# Substitutions in a minibinder against a phage family protein

## The starting design

The starting design is a 93-residue helical minibinder set against a phage family protein, of which the sequence used here may be a single domain.

Target sequence: MSNTEQQIEKEIQDKGLNAPRLTPDYIDSKIHAIRYLTGDVSPAFANEDYFSTADKSTPCLTICILTLENGFTVTGESACASPENFDKIIGQKIAYENARNKIWQLEGYLLKEKLYNA

Starting binder sequence: GDDDDDDASSVTADSVQEKYLAKVLKTKDLDEMANLIFVLLQHVDKAAEMGEDLEHAKKVLKELKAHLEKKIAENDDEDLKTNLEEANELLAQ

Backbone model:
């Protein structure tokens, strides 16, 4: 959930703070492309002898790969504990948010460096 | 290099929505299209959660809906159908 982003953004708007800062819109503007590797566990366990007795796979994995406008990539992941609880869309949303959070860290560092070198 | 190092203060919700809509309209690969639509829909959903004015977002969603309906009629794609359901939910807000 992005409730913390919502709270912080609302306080900034309420206080009229105008110093250079990152916004959720700016972060989203940096995403050029998205790709998912989604929770089909069958290819990960194609070796039948390995799982002959415990054929229910453990975690169902979704990986989100974001390519940024400058060509850099970030990933985010989600997993469910049981395959029967796997939901493709929920997994994609979680993995997306986890990848998107990394953009905040990267852009924060870049902004700090830009201001330091100004 | 790429000279679109925009100042953070100049990027708006409207500009992000228009950027992703433009990418969706240019994309021919259905898997890539569905993924770009997902990003656009998540951005609109967050704007709604923040209590932003959604007038522009709904205009974008109506264009997106028309595009989705055309593409689904051409190819019965399940990911695009999921995108359409989410777009309709956001339009109803």

All structures and changes in binding described here are predictions of a computational model, not experimental observations.

The binder's N-terminal loop lies over target D25 and Y26, which belong to a short helix. Binder helix 1 follows that helix toward a strand, with K19 and K23 hydrogen bonding to the target backbone and pairing with target E69. Binder helix 2 lays N35, F38, V39 and Q42 across a surface formed by target I34 and Y36 on the strand and Q92, K93 and Y96 on a second helix. Binder helix 4 meets this second helix at target K88, I89 and K93.

Each design below carries one substitution and is compared with the baseline, the best design up to that point.

## K19H

Binder K19, in helix 1, forms a hydrogen bond to the backbone of target S29 and a salt bridge with target E69. With histidine in its place, the design is predicted to bind more weakly, and the baseline is unchanged.

The model cannot place this design on the target with confidence, so its contacts are uncertain. Histidine is shorter than lysine and mostly neutral at physiological pH, and it is probably a poor replacement for a flexible, charged side chain that reaches both a backbone carbonyl and a carboxylate.

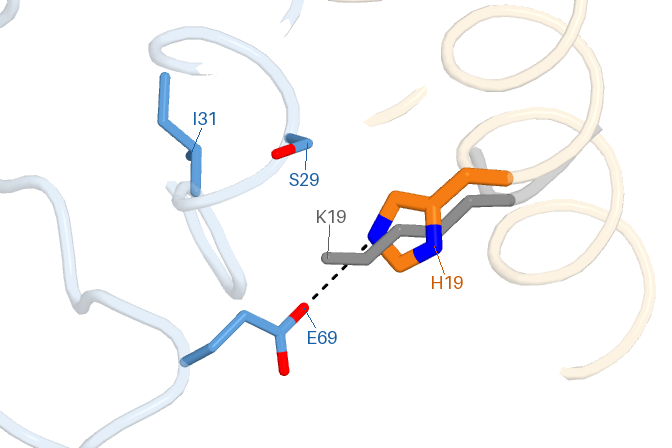
K19H near target S29, I31 and E69, with the old side chain in gray, the new one in orange and target residues in blue. In every panel, a dashed line is a polar contact in that particular model; the discussion ignores those that don't recur across predictions.

## K46R

In helix 2, binder K46 makes a salt bridge with target E97 while lying close to the like charge of target R100. The arginine design is predicted to bind more tightly and becomes the baseline.

R46 keeps the bridge to E97, adds one to target D28 and packs against R100. Its broad guanidinium group can engage carboxylates on different sides, and arginines can stack despite their shared charge. These gains appear to outweigh both the remaining repulsion and the loss of a hydrogen bond from binder K23 to the backbone of target I31.

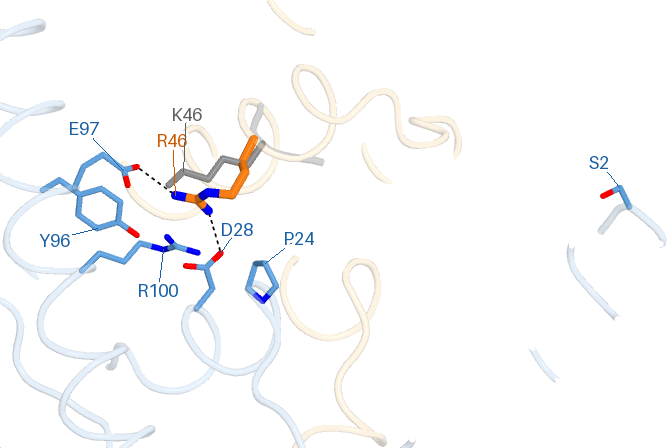
K46R with target P24, D28, Y96, E97 and R100.

## F38L

Binder F38, in helix 2, packs against target I34, Y36, Q92, K93 and Y96, spanning the strand and the second helix. Leucine here gives a design that is predicted to bind more weakly, so F38 stays.

L38 touches only Y36. Although it is hydrophobic, leucine lacks the reach and flat face of an aromatic ring, and it likely leaves the space between strand and helix underfilled.

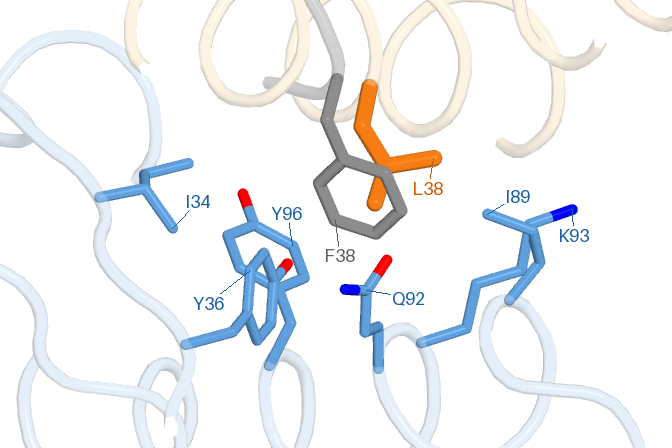
F38L with target I34, Y36, Q92, K93 and Y96.

## F38W

Tryptophan puts a larger ring system at the same binder position, where phenylalanine contacts target I34, Y36, Q92, K93 and Y96. This design is predicted to bind more weakly than the baseline and is set aside.

W38 still packs against I34, Y36, Q92 and K93, and it gains contact with target I89 and a hydrogen bond to Y36. However, it no longer touches Y96, and the salt bridge between binder E86 and target K93 disappears. Together with the leucine result, this suggests that the site favors a particular shape, and that added bulk disturbs useful contacts nearby.

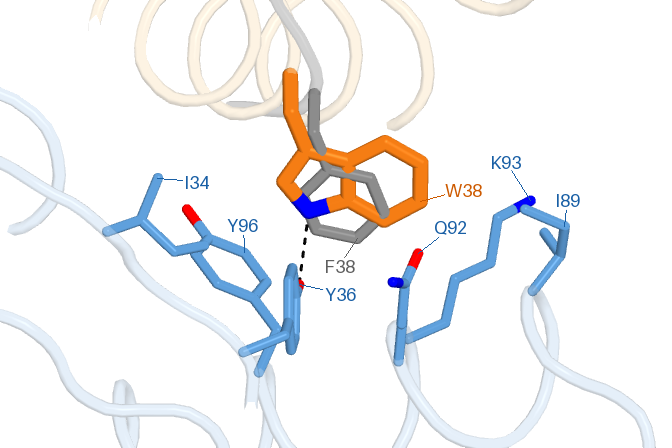
F38W with target I34, Y36, I89, Q92, K93 and Y96.

## E86I

Binder E86, in helix 4, forms a salt bridge with target K93. When isoleucine replaces it, the design is predicted to bind more weakly, and the glutamate is retained.

I86 only grazes target I89, so little packing is gained in exchange for the charge pair. Binder D45 picks up a salt bridge with K93, but this seemingly does not make up for the loss.

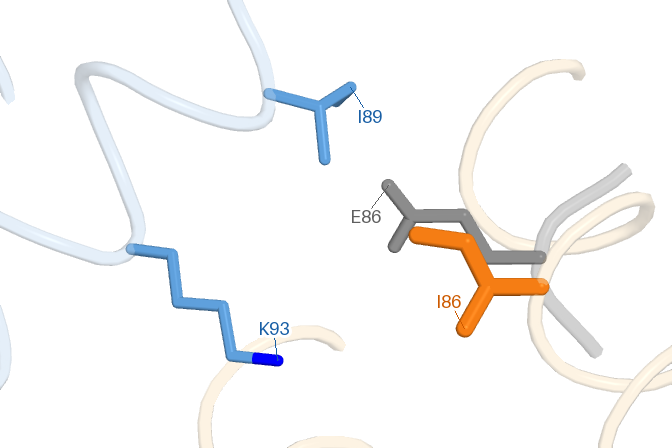
E86I with target I89 and K93.

## R46L

Binder R46 bridges target D28 and E97 and rests against target R100. Substituting leucine yields a design predicted to bind more weakly, and the baseline keeps its arginine.

L46 packs against target P24 alone. The repulsion from R100 is gone, but so are the salt bridges. The predicted order of arginine, then lysine, with leucine also below arginine, suggests that pairing with the acidic residues matters more here than avoiding the nearby positive charge.

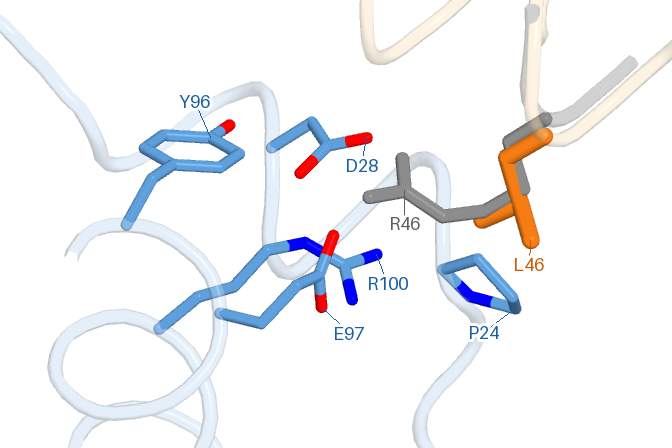
R46L with target P24, D28, Y96, E97 and R100.

## A8P

Binder A8 lies in the N-terminal loop and packs against target Y26. With proline at this position, the design is predicted to bind more tightly, and A8P joins K46R in the baseline.

P8 keeps the Y26 contact and extends to target R21 and L22, in the loop preceding the short helix. Its ring offers more nonpolar surface than a methyl group, which probably accounts for the gain. Proline also restricts the backbone and may lower the cost of ordering a flexible segment.

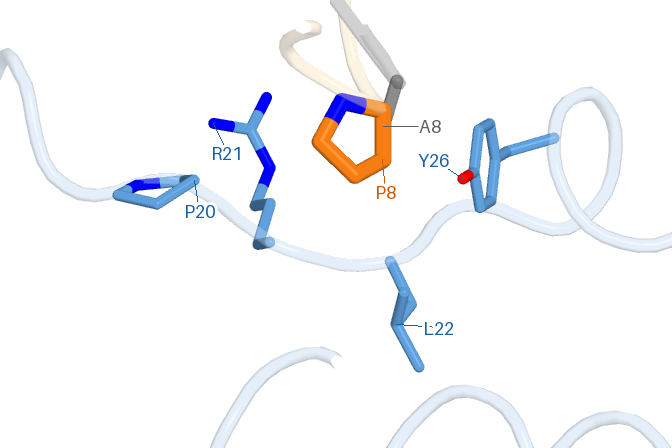
A8P with target P20, R21, L22 and Y26.

## Y20F

Binder Y20, in helix 1, packs against target I31 and hydrogen bonds to the backbone of target D28 and I31. Phenylalanine removes only the hydroxyl group. The resulting design is predicted to bind more tightly and is adopted as the baseline.

F20 gives up the hydrogen bonds but still packs against I31, while binder K19 gains a hydrogen bond to the I31 backbone. One reading is that the ring supplies the useful contact and that removing the hydroxyl frees the backbone for the charged lysine. A modelled hydrogen bond need not be a net benefit, since its partners must first shed water.

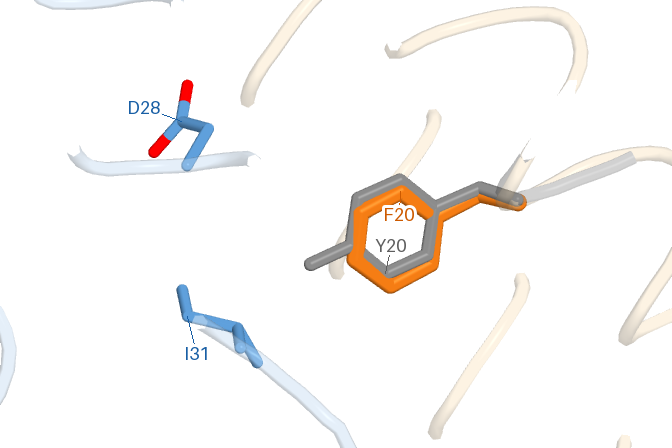
Y20F with target D28 and I31.

## S15K

Binder S15, in helix 1, has no persistent contact with the target. The lysine design is predicted to bind about as tightly as the baseline, which stays as it is.

K15 finds no lasting partner either, so the added length and charge probably face solvent.

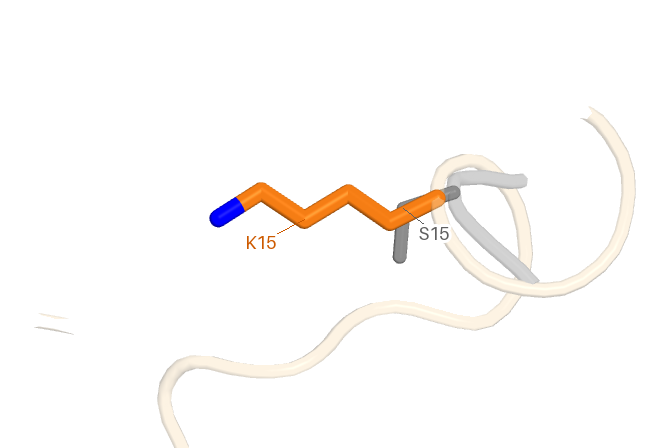
S15K, with no target residue near enough to be drawn.

## D31E

Binder D31, in helix 2, makes no consistent contact with the target. Lengthening it to glutamate leaves predicted binding essentially unchanged, and the substitution is not kept.

E31 has the same charge and likewise stays clear of the target, which fits the neutral result.

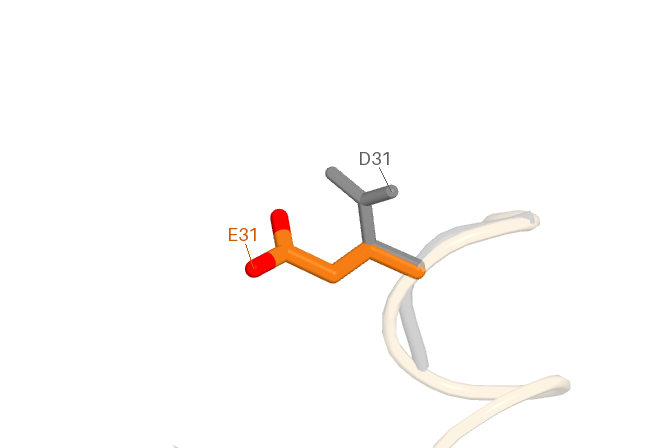
D31E, with no target residue within drawing range.

## D5E

Binder D5 sits in the acidic N-terminal loop without a stable target contact. With glutamate there, the design is predicted to bind much as before, and the baseline stands.

E5 just brushes target Y26. So slight a contact from a probably mobile segment seems to add little.

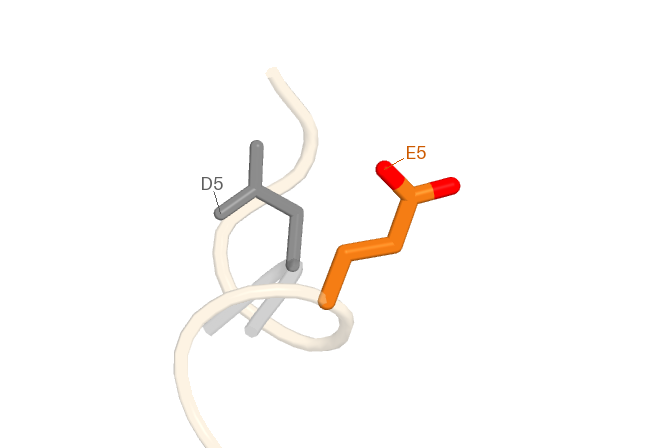
D5E, with no target residue close enough to be shown.

## F38R

In the current baseline, binder F38 packs against target I34, Y36, K93 and Y96. Replacing it with arginine gives a design predicted to bind far more weakly, and phenylalanine remains.

R38 makes a hydrogen bond to target Q92 but none of the former packing contacts, and binder T82 loses its contact with target I89. A positive charge is likely unwelcome on this largely nonpolar surface beside K93. Leucine, tryptophan and arginine all lose contact with Y96, which points to phenylalanine as the best fit among the residues tried.

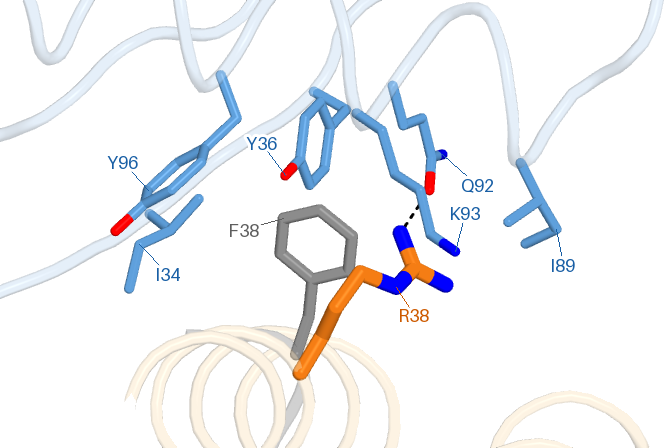
F38R with target I34, Y36, I89, Q92, K93 and Y96.

## E52R

Binder E52, in the loop after helix 2, has no regular contact with the target. Reversing its charge with arginine makes no clear difference to predicted binding, so the substitution is not carried forward.

R52 does form a salt bridge with target D25. The contacts do not explain why this brings no gain, although an exposed charge pair on a loop is often worth little in competition with water.

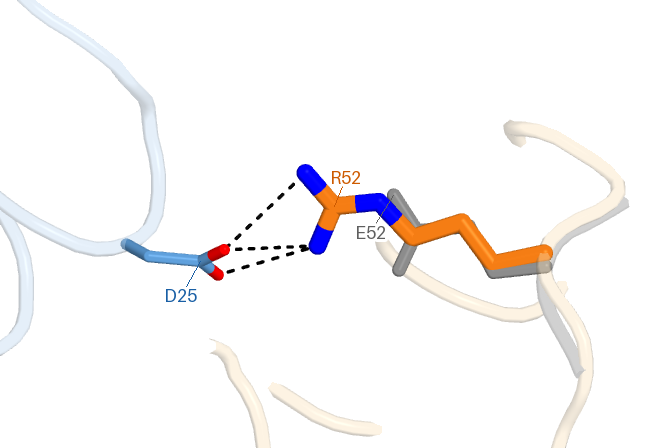
E52R with target D25.

## E49G

Binder E49, in helix 2, does not contact the target in any sustained way. The glycine design is predicted to bind about as well as the baseline, which is retained.

G49 makes only a marginal contact with target Q6. The glutamate side chain appears dispensable for the interface, though glycine generally makes a helix less stable.

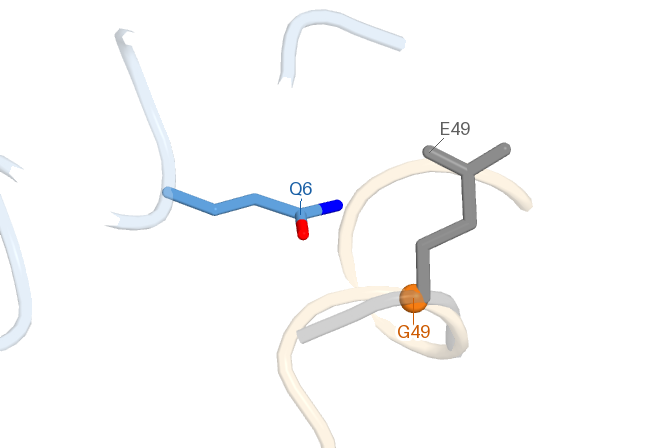
E49G near target Q6, with the old binder superimposed on the new pose.

## E89A

Binder E89, in helix 4, has no lasting target partner. Trimming it to alanine leaves predicted binding about the same, and the baseline does not change.

A89 also stays out of contact. Unlike E86, a turn earlier on the same helix, this glutamate has no salt bridge with the target to lose.

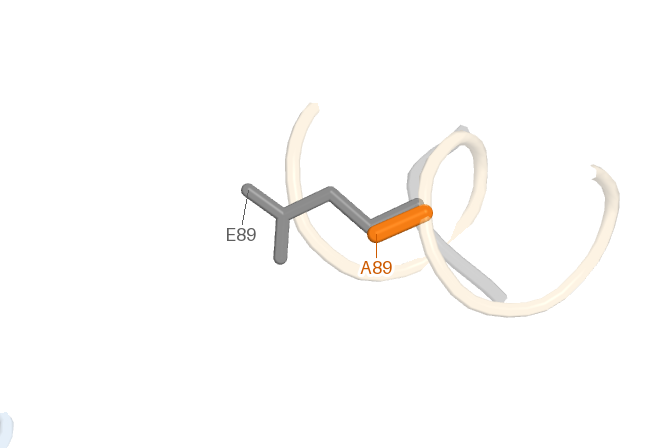
E89A, with no target residue near enough to appear.

## V16H

Binder V16, in helix 1, packs against target D25, D28 and S29 on the short helix. With histidine here, the design is predicted to bind far more weakly, and valine is kept.

H16 still touches D28 and S29 but loses D25, and binder K19 loses its hydrogen bonds to the backbone of target S29 and I31. The larger, polar ring probably fits poorly in this close approach and displaces the lysine one turn along the helix.

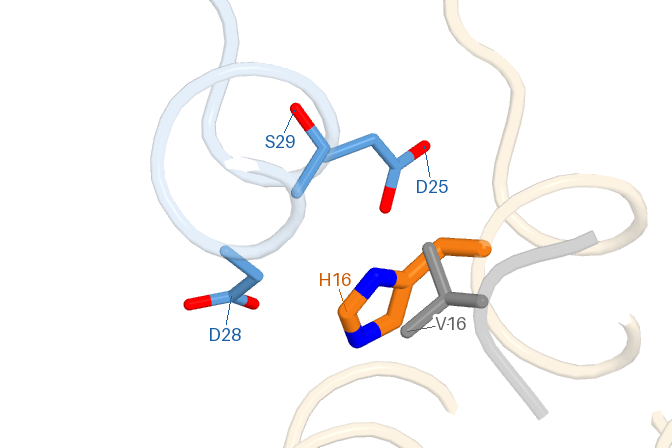
V16H with target D25, D28 and S29.

## The final design

The best design overall is A8P/Y20F/K46R. It is predicted to bind far more tightly than the starting design, and its interface is modelled with confidence.

Final binder sequence: GDDDDDDPSSVTADSVQEKFLAKVLKTKDLDEMANLIFVLLQHVDRAAEMGEDLEHAKKVLKELKAHLEKKIAENDDEDLKTNLEEANELLAQ

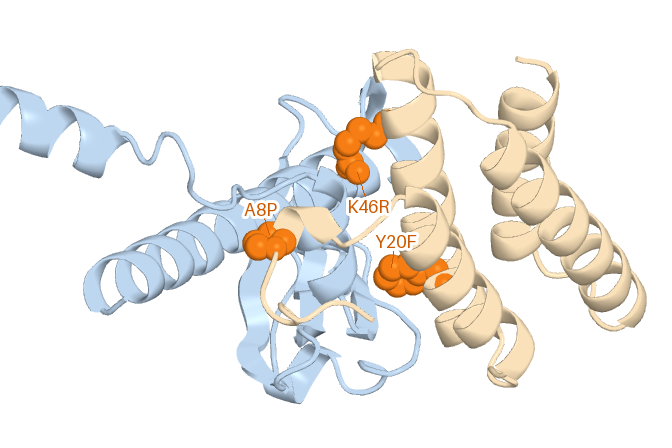
The whole final complex, with the target in pale blue, the binder in pale orange and the side chains that differ from the start as orange spheres.

## What this target wants from a binder

The predictions favor nonpolar side chains of well-matched size. Phenylalanine at binder position 38 spans target I34, Y36, K93 and Y96, and smaller, larger and charged replacements all fare worse. A compact valine suits position 16 against the short helix, phenylalanine is preferred to tyrosine at position 20 against target I31, and proline is preferred to alanine at position 8 against target R21, L22 and Y26.

They also favor charges with well-placed partners: lysine at binder position 19 for target E69 and the S29 and I31 backbone, arginine at 46 between target D28 and E97, and glutamate at 86 for target K93. Binder V11, A13, K23, N35, V39, Q42, D79 and T82 complete the modelled interface, but their preferences are untested.

The changes to avoid, according to the predictions, are histidine at binder position 16 or 19, nonpolar replacements for the salt bridges at 46 and 86, and above all arginine at 38 or that histidine at 16. The substitutions tried at peripheral binder positions 5, 15, 31, 49, 52 and 89 make little predicted difference, even when one adds a salt bridge.